Antibody Fv against a bacterial HPr domain-containing protein: design notes

The target is an HPr domain-containing protein from Bacteria, and the binder is an antibody Fv with a heavy and a light chain, each numbered sequentially from its first residue.

Target sequence: MVEKEIWVENRLGLHARPAAQVAQLAQKFDGDIILEKDGARVNARDLLALLALDCPQGTRLVLRAIGPQAQEAAAAIFSLFARKFGEK
Starting design, heavy and light chains: VH: EVQLQQSGAELVKPGSSVKISCKTSGDTSTKYYINWVKQSHGKSLEWIGNIYPEKDTARYNQKFKGKATLTVDKSSSTAYIQLNSLTSEDSAVYYCARRPYTVTFSSEWGFGYWGQGTTLTVSS VL: DIVMTQSPASLSASVGDTVTITCRASEFVSYYLTWYQQKQGGSPQLLVYAASRLADAVPSRFSGSGSGTQFSLKINRLQPEDFGTYYCQHDFNYPYAFGGGTKLEIK

Predicted starting complex, target first:
């Protein structure tokens, strides 16, 4: 299991476009990919759940990846957040 | 060493309100959720909601919005549940519960500490 | 909301038996699944967390397994002190929810 703190740094937050990018990227890996906010967790492959998590700019999340591709998946998802989903 | 001590049993009339307390001893941290759980006779456990003492923020199962109000007094390490407009359906044992404290951001633990329960009987 | 379906609702077994209790989540919960034991007159007690990790002082004859939506609690070499009611619970997202319970009675 790989666990990392990540931040929503783009101005518009985890809205439909970034959420779709997260879900699409997560689908490329086996195992569980989980985002956690304040005791609530979502499957990173679930676009509707990602939107319902309500993550404006500045939100701190915990990323967990479980399985044989855990490090690769965590690195990819972390990088997507760090690049601000290609947004400001 | 952590203990959750609840207030005693309540026998009350329909339409009234009650406030049940849950005092934490053996831990000075405010960075943990206090959860409340209802157990009706012959029924499963139901999660009512939780409160985070550090920020004094409560969350509710939608089923209990309007019925339950969660509060906390940080200075006394005591959490409260107030139940309003009581009916016979509110007769149950009410528990407070929390996770063991951890140093990680992750809270993968189940509820390791439970109060002894408070029996509420609503009777005409 | 995620619904936890627990089976069987009741179970009779003899001392020394091996029993298995199952729990199914209506939606994905990964490994965020907890088992509690409640003896008559007592509070629920943590038995297994994170689907498969034993709580402190829990005998190794208890084991949890599963992930995602399908979970099991196994009790080997059943002892007289094992009777009571067992509950599964998810804490994956809000609201948290419990299974309906399994009452374990010893013949």
């Amino acid at each position: 299991m790989v666990e990392k703190e990540i931040w929503v740094e783009n101005r518009l937050g985890l809205h439909a476009r970034p959420a779709a990018q997260v879900a699409q990227l997560a689908q490329k890996f086996d195992g569980d990919i989980i985002l956690e906010k304040d005791g609530a967790r979502v499957n990173a492959r679930d676009l509707l759940a990602l939107l319902a998590l309500d993550c404006p700019q500045g939100t701190r999340l915990v990323l967990r990846a479980i399985g044989p591709q855990a490090q690769e998946a965590a690195a990819a998802i972390f990088s997507l957040f760090a690049r601000k989903f290609g947004e400001k | 060493e952590v203990q959750l001590q609840q207030s005693g049993a309540e026998l009350v009339k329909p339409g009234s309100s009650v406030k049940i307390s849950c005092k934490t001893s053996g831990d000075t941290s405010t960075k943990y959720y206090i959860n409340w759980v209802k157990q009706s006779h012959g029924k499963s456990l139901e999660w009512i909601g939780n409160i985070y003492p550090e920020k004094d923020t409560a969350r509710y199962n939608q089923k209990f919005k309007g019925k339950a109000t969660l509060t906390v007094d940080k200075s006394s390490s005591t959490a409260y549940i107030q139940l309003n407009s009581l009916t016979s359906e509110d007769s149950a044992v009410y528990y407070c519960a929390r996770r063991p404290y951890t140093v990680t951001f992750s809270s993968e633990w189940g509820f390791g500490y439970w109060g002894q329960g408070t029996t509420l009987t609503v009777s005409s | 909301d995620i619904v936890m379906t627990q089976s069987p609702a009741s179970l009779s077994a003899s001392v020394g038996d091996t029993v298995t209790i199952t729990c199914r989540a209506s939606e994905f919960v990964s490994y965020y699944l907890t088992w509690y034991q409640q003896k008559q007159g007592g509070s629920p007690q943590l038995l297994v967390y994170a689907a498969s990790r034993l709580a402190d002082a829990v005998p190794s004859r208890f084991s949890g397994s599963g992930s995602g939506t399908q979970f099991s609690l196994k009790i080997n070499r059943l002892q007289p002190e094992d009777f009571g009611t067992y509950y599964c619970q998810h804490d994956f997202n809000y609201p948290y929810a419990f299974g309906g319970g399994t009452k374990l009675e010893i013949k």

The structures and effects described here were computed by a structural model, not measured; they are likely, but nobody has verified them.

Step 1 combined heavy P100A + S106F with light Y32F + D91G. In the starting design, light Y32 packed against target R41 and hydrogen-bonded to R64, while the backbone of light D91 hydrogen-bonded to R41. Heavy S106 only grazed E3, and heavy P100 had no steady contact. The four changes together were thought to leave the binder far less able to bind the target, so none was kept. The model found no clear placement for the variant, so there are no new contacts to read. One possible factor is glycine's flexibility, which may have loosened the light-chain loop at 91.

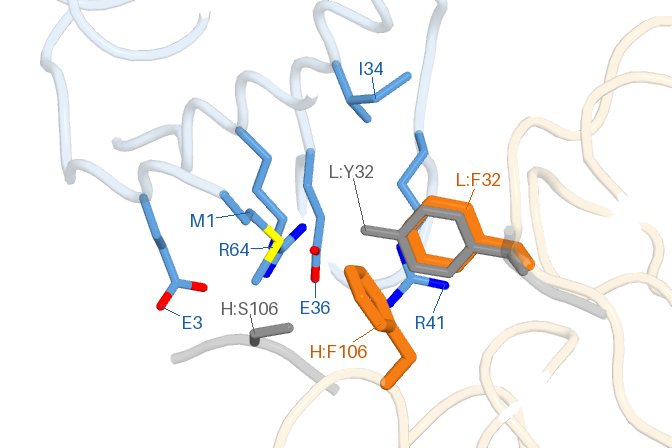
Light Y32F and heavy S106F laid onto the earlier pose, with old side chains in gray, new ones in orange and target residues, including E3, R41 and R64, in blue. These views use one predicted model apiece and draw its polar contacts as dashes; the text goes by what most predictions agree on, which may be fewer bonds.

Step 2 combined heavy F105L + G110I with light Y31N + Y32F. Heavy F105 had packed on target V62, light Y31 on M1 and I66, and light Y32 on R41 with its hydrogen bond to R64. Heavy G110 touched nothing steadily. Bearing these substitutions, the binder was predicted to bind the target much more strongly, and all four were carried forward. Heavy L105 now packed on E3, K4 and V62, and its backbone hydrogen-bonded to R64. Light F32 gave up its hydrogen bond but packed on I34, R41 and R64, while light N31 made only slight contact. Nearby, heavy W109 gained a hydrogen bond to E36 and packing on D38. The wider contact around heavy 105 probably helped, though the four changes were never separated.

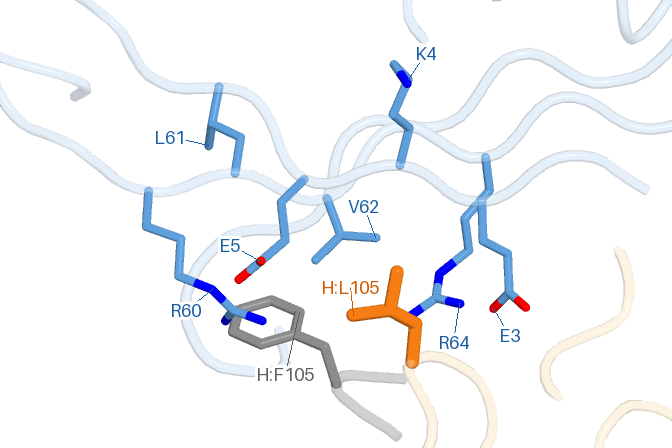
Heavy F105L, old and new side chains, near target residues E3, K4, V62 and R64.

Step 3 was a single change, light Y94L. The tyrosine's side chain hydrogen-bonded to the backbone of target D38, and its ring packed on G39 and A40. Record for Y94L: predicted outcome, a large loss of affinity. The best design so far kept its tyrosine. No settled pose came out for the variant, but leucine has no hydroxyl with which to replace the hydrogen bond, which is a likely reason.

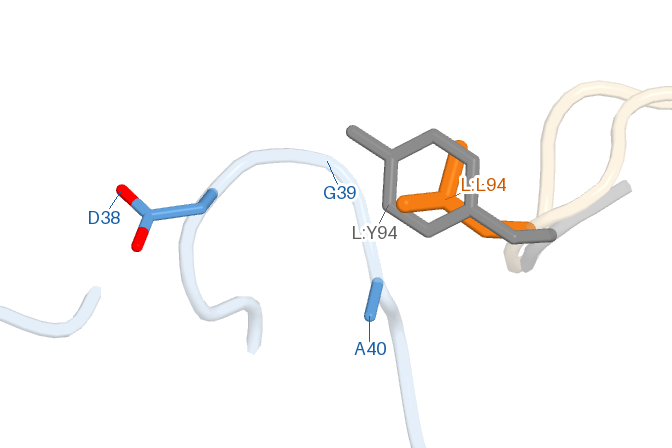
Light Y94L beside target residues D38, G39 and A40.

Step 4 joined heavy R59K + W109K with light N93R + Y94I. Heavy R59 had formed a salt bridge with target D38 in the starting design. Heavy W109 hydrogen-bonded to E36 and packed on D38 and G39, light Y94 held D38, G39 and A40 as before, and light N93 brushed G39, A40 and R41. With all four in the sequence, affinity was expected to be much lower, and they were dropped. The model could not place this variant reliably. Isoleucine, like leucine, cannot make tyrosine's hydrogen bond, which may account for part of the loss.

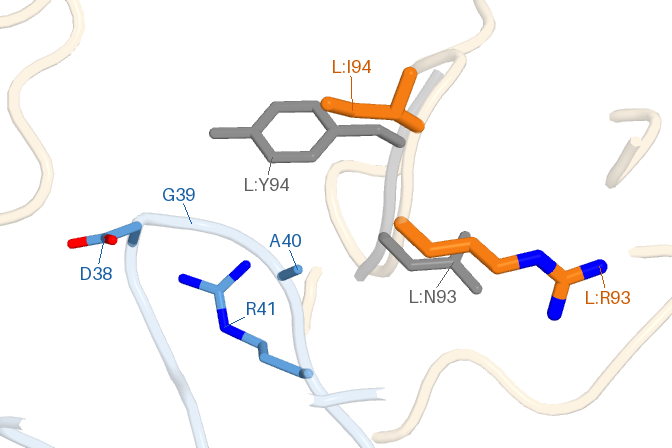
Light Y94I and N93R laid onto the earlier pose, near target residues D38, G39, A40 and R41.

Step 5 changed only light D91Y. The aspartate made a salt bridge with target R41, and its backbone hydrogen-bonded to the same residue. Following D91Y, the binder was predicted to bind the target more strongly, a plain gain, and the tyrosine was carried forward. The backbone hydrogen bond stayed, the salt bridge went, and heavy W109 now packed on R41 as well. That extra packing may have helped, but the contacts don't fully explain why giving up a charge pair paid off.

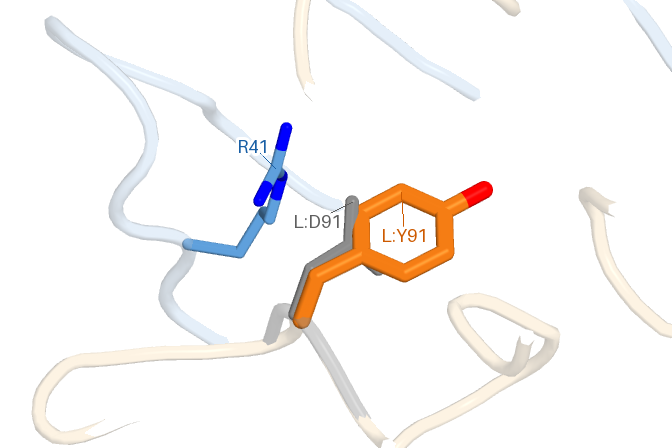
Light D91Y beside target residue R41.

Step 6 joined heavy Y33M + L105V with light S30A + F32L. Heavy Y33 barely reached target D38. Heavy L105 packed on E3, K4, E5 and V62, with its backbone bonded to R64. Light S30 hydrogen-bonded to D32 and packed on I34, and light F32 packed on I34, R41 and R64. Summed up in a word, the predicted effect was "worse", and by a wide margin; the best design so far stood. With no dependable pose, blame can't be divided, though alanine at light 30 could not hydrogen-bond to D32 through its side chain.

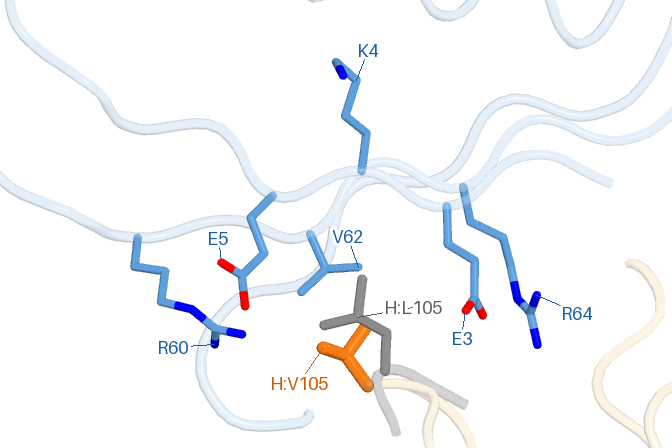
Heavy L105V near target residues E3, K4, E5, V62 and R64.

Step 7 paired light F28H + F32W. Light F28 packed on target D32 and I34, and light F32 covered I34, R41 and R64. The pair was thought to leave the binder far less able to bind the target, and neither change was kept. The modelled complex lost its definition. Histidine is more polar than phenylalanine and so perhaps a poorer partner for I34, while tryptophan's extra bulk may also have been a problem.

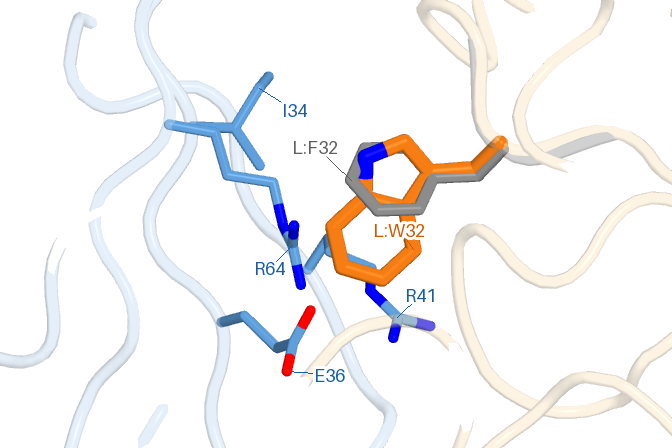
Light F32W laid onto the earlier pose, near target residues I34, R41 and R64.

Step 8 joined heavy Y33N + W109K with light F92D + Y94H. Light F92 packed on target I34, R41 and V42 and shared a backbone-to-backbone hydrogen bond with R41. Heavy W109 bonded to E36 and packed on D38, G39 and R41; heavy Y33 and light Y94 had the contacts already described. Bearing these four, the binder was predicted to bind the target much less strongly, and they were set aside. Again no clear pose emerged. A charged aspartate is probably a poor replacement for a ring resting on I34 and V42.

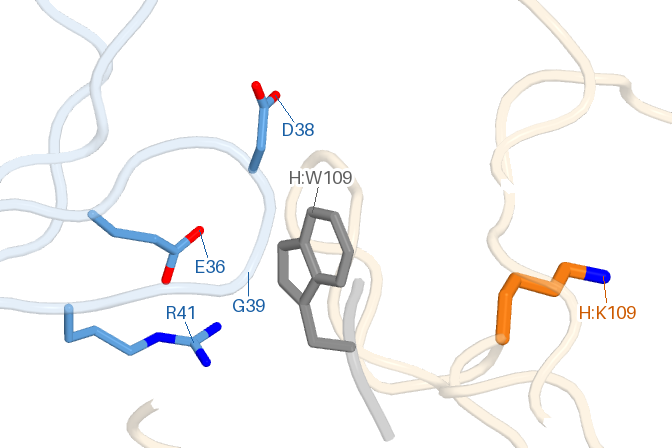
Heavy W109K laid onto the earlier pose, near target residues E36, D38, G39 and R41.

Step 9 joined heavy L105I with light F32P + F92D + Y94F. All four positions were in contact with the target: heavy 105 around E3 to E5 and V62, light 32 and 92 around I34 and R41, and light 94 at D38 to A40. Predicted outcome: a large loss of affinity, with nothing carried forward. The variant had no trustworthy placement. Phenylalanine at 94 keeps the ring but lacks the hydroxyl, which may have contributed alongside the other changes.

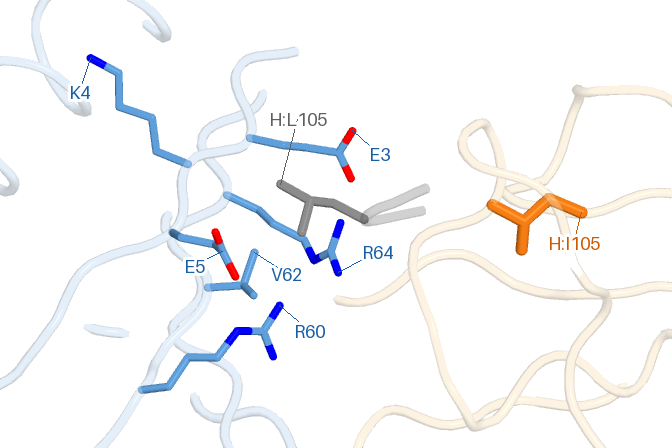
Heavy L105I laid onto the earlier pose, near target residues E3, K4, E5, V62 and R64.

Step 10 paired light F92W + N93V. Light F92 packed on target I34, R41 and V42, and light N93 just met A40 and R41. Once both were in the sequence, affinity was predicted to be much lower, so the best design so far kept F92 and N93. The binding pose could not be resolved. Tryptophan is still aromatic but larger, and may not fit where phenylalanine did.

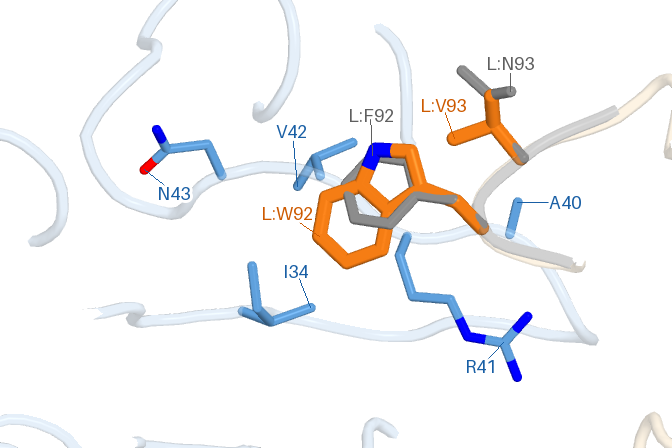
Light F92W and N93V laid onto the earlier pose, near target residues I34, A40, R41 and V42.

Step 11 paired heavy P53V + S107K. Neither P53 nor S107 had a steady contact with the target in the best design so far. Following the pair, the binder was predicted to bind the target more strongly, again a plain gain, and both changes were carried forward. The new residues made no steady contact either. The one difference seen was light N31 now packing on I66, which hardly explains the result.

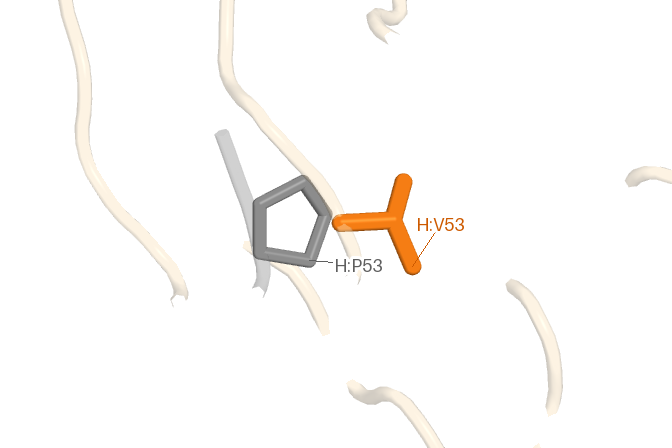
Heavy P53V, with no target residue close enough to be drawn.

Step 12 joined heavy Y33F with light N93D + Y94L + Y96M. The side chain of light Y96 hydrogen-bonded to the backbone of target G39, next to light Y94's bond to the backbone of D38. Heavy Y33 and light N93 made only marginal contact. In a word, the predicted effect was "worse", and strongly so; all four were dropped. No firm pose was left to inspect, but leucine and methionine both lack the hydroxyls that made those two bonds.

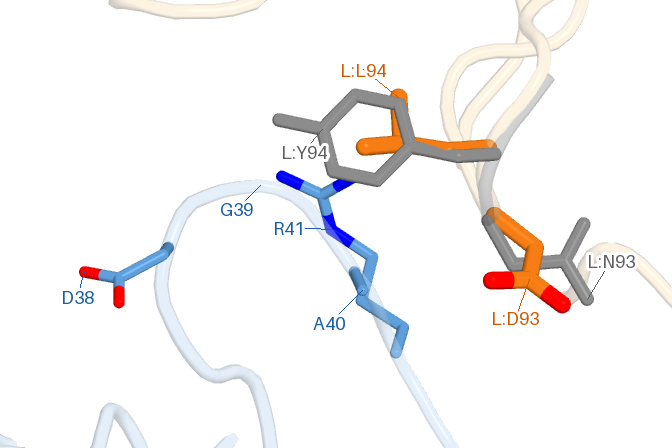
Light Y94L and N93D laid onto the earlier pose, near target residues D38, G39, A40 and R41.

Step 13 joined heavy L105M + S106I with light S30M + Y94H. Besides the contacts of heavy L105, light S30 and light Y94, the backbone of heavy S106 hydrogen-bonded to target E3. This set was thought to leave the binder far less able to bind the target, and none of it was kept. Here the contacts could be read. Heavy M105 kept only V62, heavy I106 had no steady contact, light M30 packed on I34 and I66 without the bond to D32, and light H94 touched only A40. The loss of several polar contacts at once probably mattered.

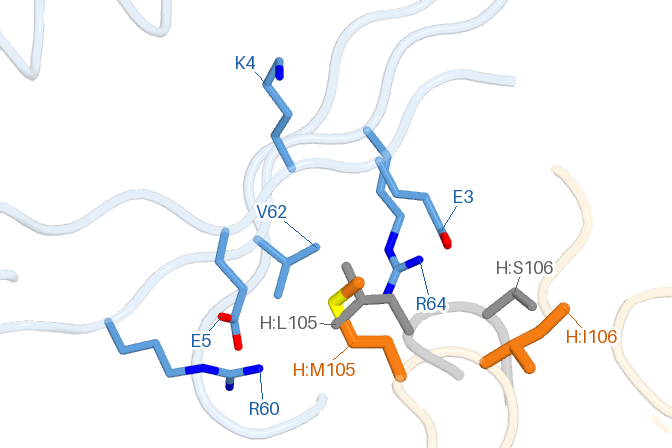
Heavy L105M and S106I near target residues E3, K4, E5, V62 and R64.

Step 14 paired light F32W + F92D, two positions that both packed on target I34 and R41, with F92 also on V42. Bearing the pair, the binder was predicted to bind the target much less strongly, and the best design so far was unchanged. The model gave no usable pose. Added bulk at 32 and a charge at 92 are both plausible causes, and this step can't separate them.

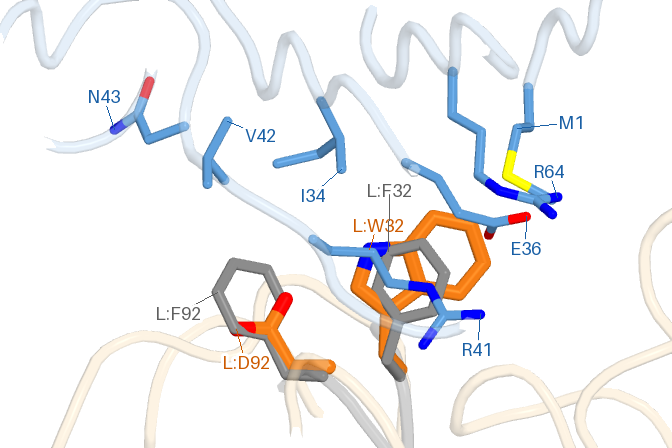
Light F92D and F32W laid onto the earlier pose, near target residues I34, R41, V42 and R64.

Step 15 joined heavy L105F + W109Y with light R53N + Y96F. Heavy W109 hydrogen-bonded to target E36 and packed on D38 and G39, light Y96 bonded to the backbone of G39, and light R53 only skimmed M1 and E3. Predicted outcome: a large loss of affinity, and the changes were rejected. Heavy F105 kept most of its contacts, and heavy Y109 still packed on D38 and G39, now bonding to the backbone of G39 instead of E36. Light F96, without a hydroxyl, barely met G39, and heavy E108 lost its salt bridge with R60. Fewer polar contacts may be the reason.

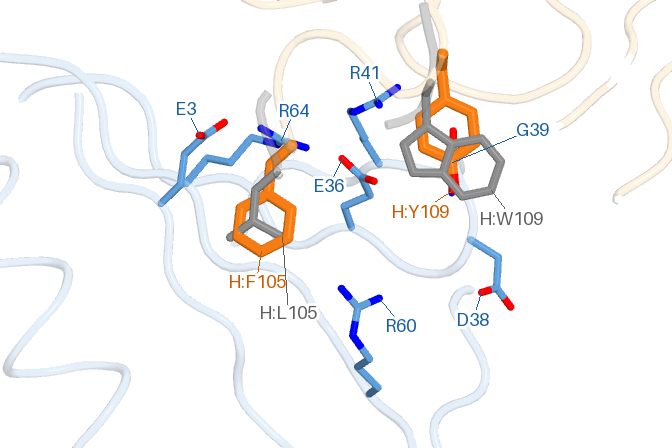
Heavy L105F and W109Y near target residues E3, E36, D38, G39 and R64.

Step 16 joined heavy L105V + W109Y with light R53N + Y91D. Light Y91 bonded to target R41 through its backbone; the other three had the contacts given in step 15 or, for L105, in step 6. With these in the sequence, affinity was predicted to be much lower, and none was kept. Light D91 regained its salt bridge with R41, but heavy V105 only grazed E3, heavy Y109 lost steady contact, and heavy E108 no longer paired with R60. Valine's smaller side chain may have reached too little of the target.

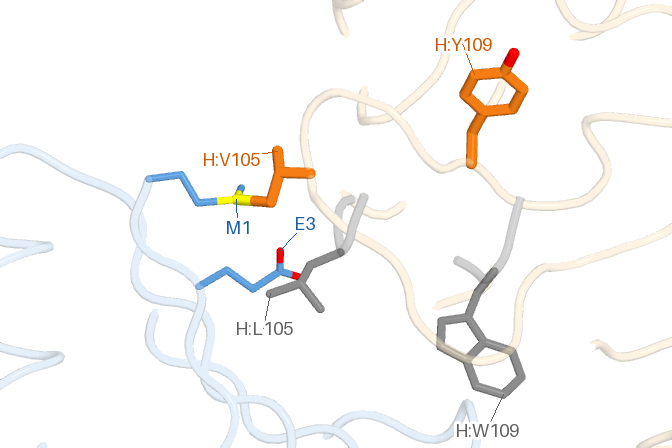
Heavy L105V and W109Y, with the old binder laid onto the new pose, near target residues M1 and E3.

The overall best was therefore the design reached at step 11, carrying heavy P53V + F105L + S107K + G110I and light Y31N + Y32F + D91Y. It was predicted to bind far better than the starting design.

Final design, heavy and light chains: VH: EVQLQQSGAELVKPGSSVKISCKTSGDTSTKYYINWVKQSHGKSLEWIGNIYVEKDTARYNQKFKGKATLTVDKSSSTAYIQLNSLTSEDSAVYYCARRPYTVTLSKEWIFGYWGQGTTLTVSS VL: DIVMTQSPASLSASVGDTVTITCRASEFVSNFLTWYQQKQGGSPQLLVYAASRLADAVPSRFSGSGSGTQFSLKINRLQPEDFGTYYCQHYFNYPYAFGGGTKLEIK

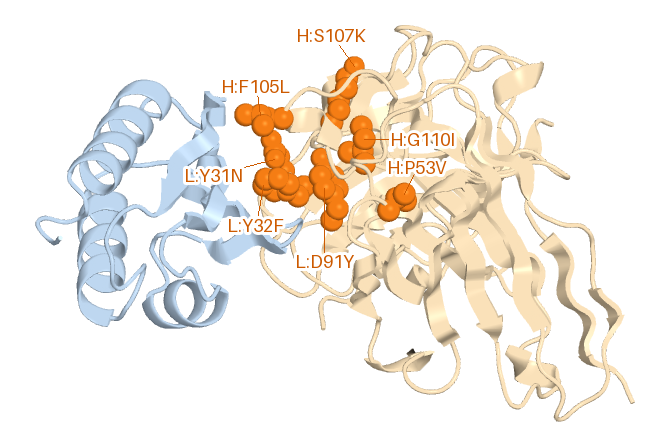
The whole final complex, with the target in pale blue, the binder in pale orange and the side chains that differ from the start as orange spheres.

Taken together, the predictions favor a binder that meets this target's exposed strand edge and the D38–G39 loop with aromatic rings and well-placed hydrogen bonds. Light 94 is the clearest case: it wants tyrosine, whose hydroxyl reaches the backbone of D38, and leucine alone was enough for a large predicted loss. Light 96 probably wants tyrosine for a similar bond to G39, though its replacements were only tried in groups. Light 32 and 92 seem to want phenylalanine against I34 and R41; bulkier tryptophan and, at 92, charged aspartate appeared only in losing sets. Light 28 and 30 look best left as phenylalanine and serine, facing D32 and I34. At light 91, tyrosine beat aspartate when tested alone, so a salt bridge to R41 is not worth chasing for its own sake. On the heavy chain, leucine at 105 sits well against E3 to E5 and V62, and tryptophan at 109 serves E36, D38 and G39; every substitute for either came in a losing group, so the preference is likely but not isolated. The gain from heavy 53 and 107 shows that residues without steady contact can still matter, for reasons the contacts leave open. What to avoid, above all, is trading away the light-chain tyrosine hydroxyls or changing several contact residues at once.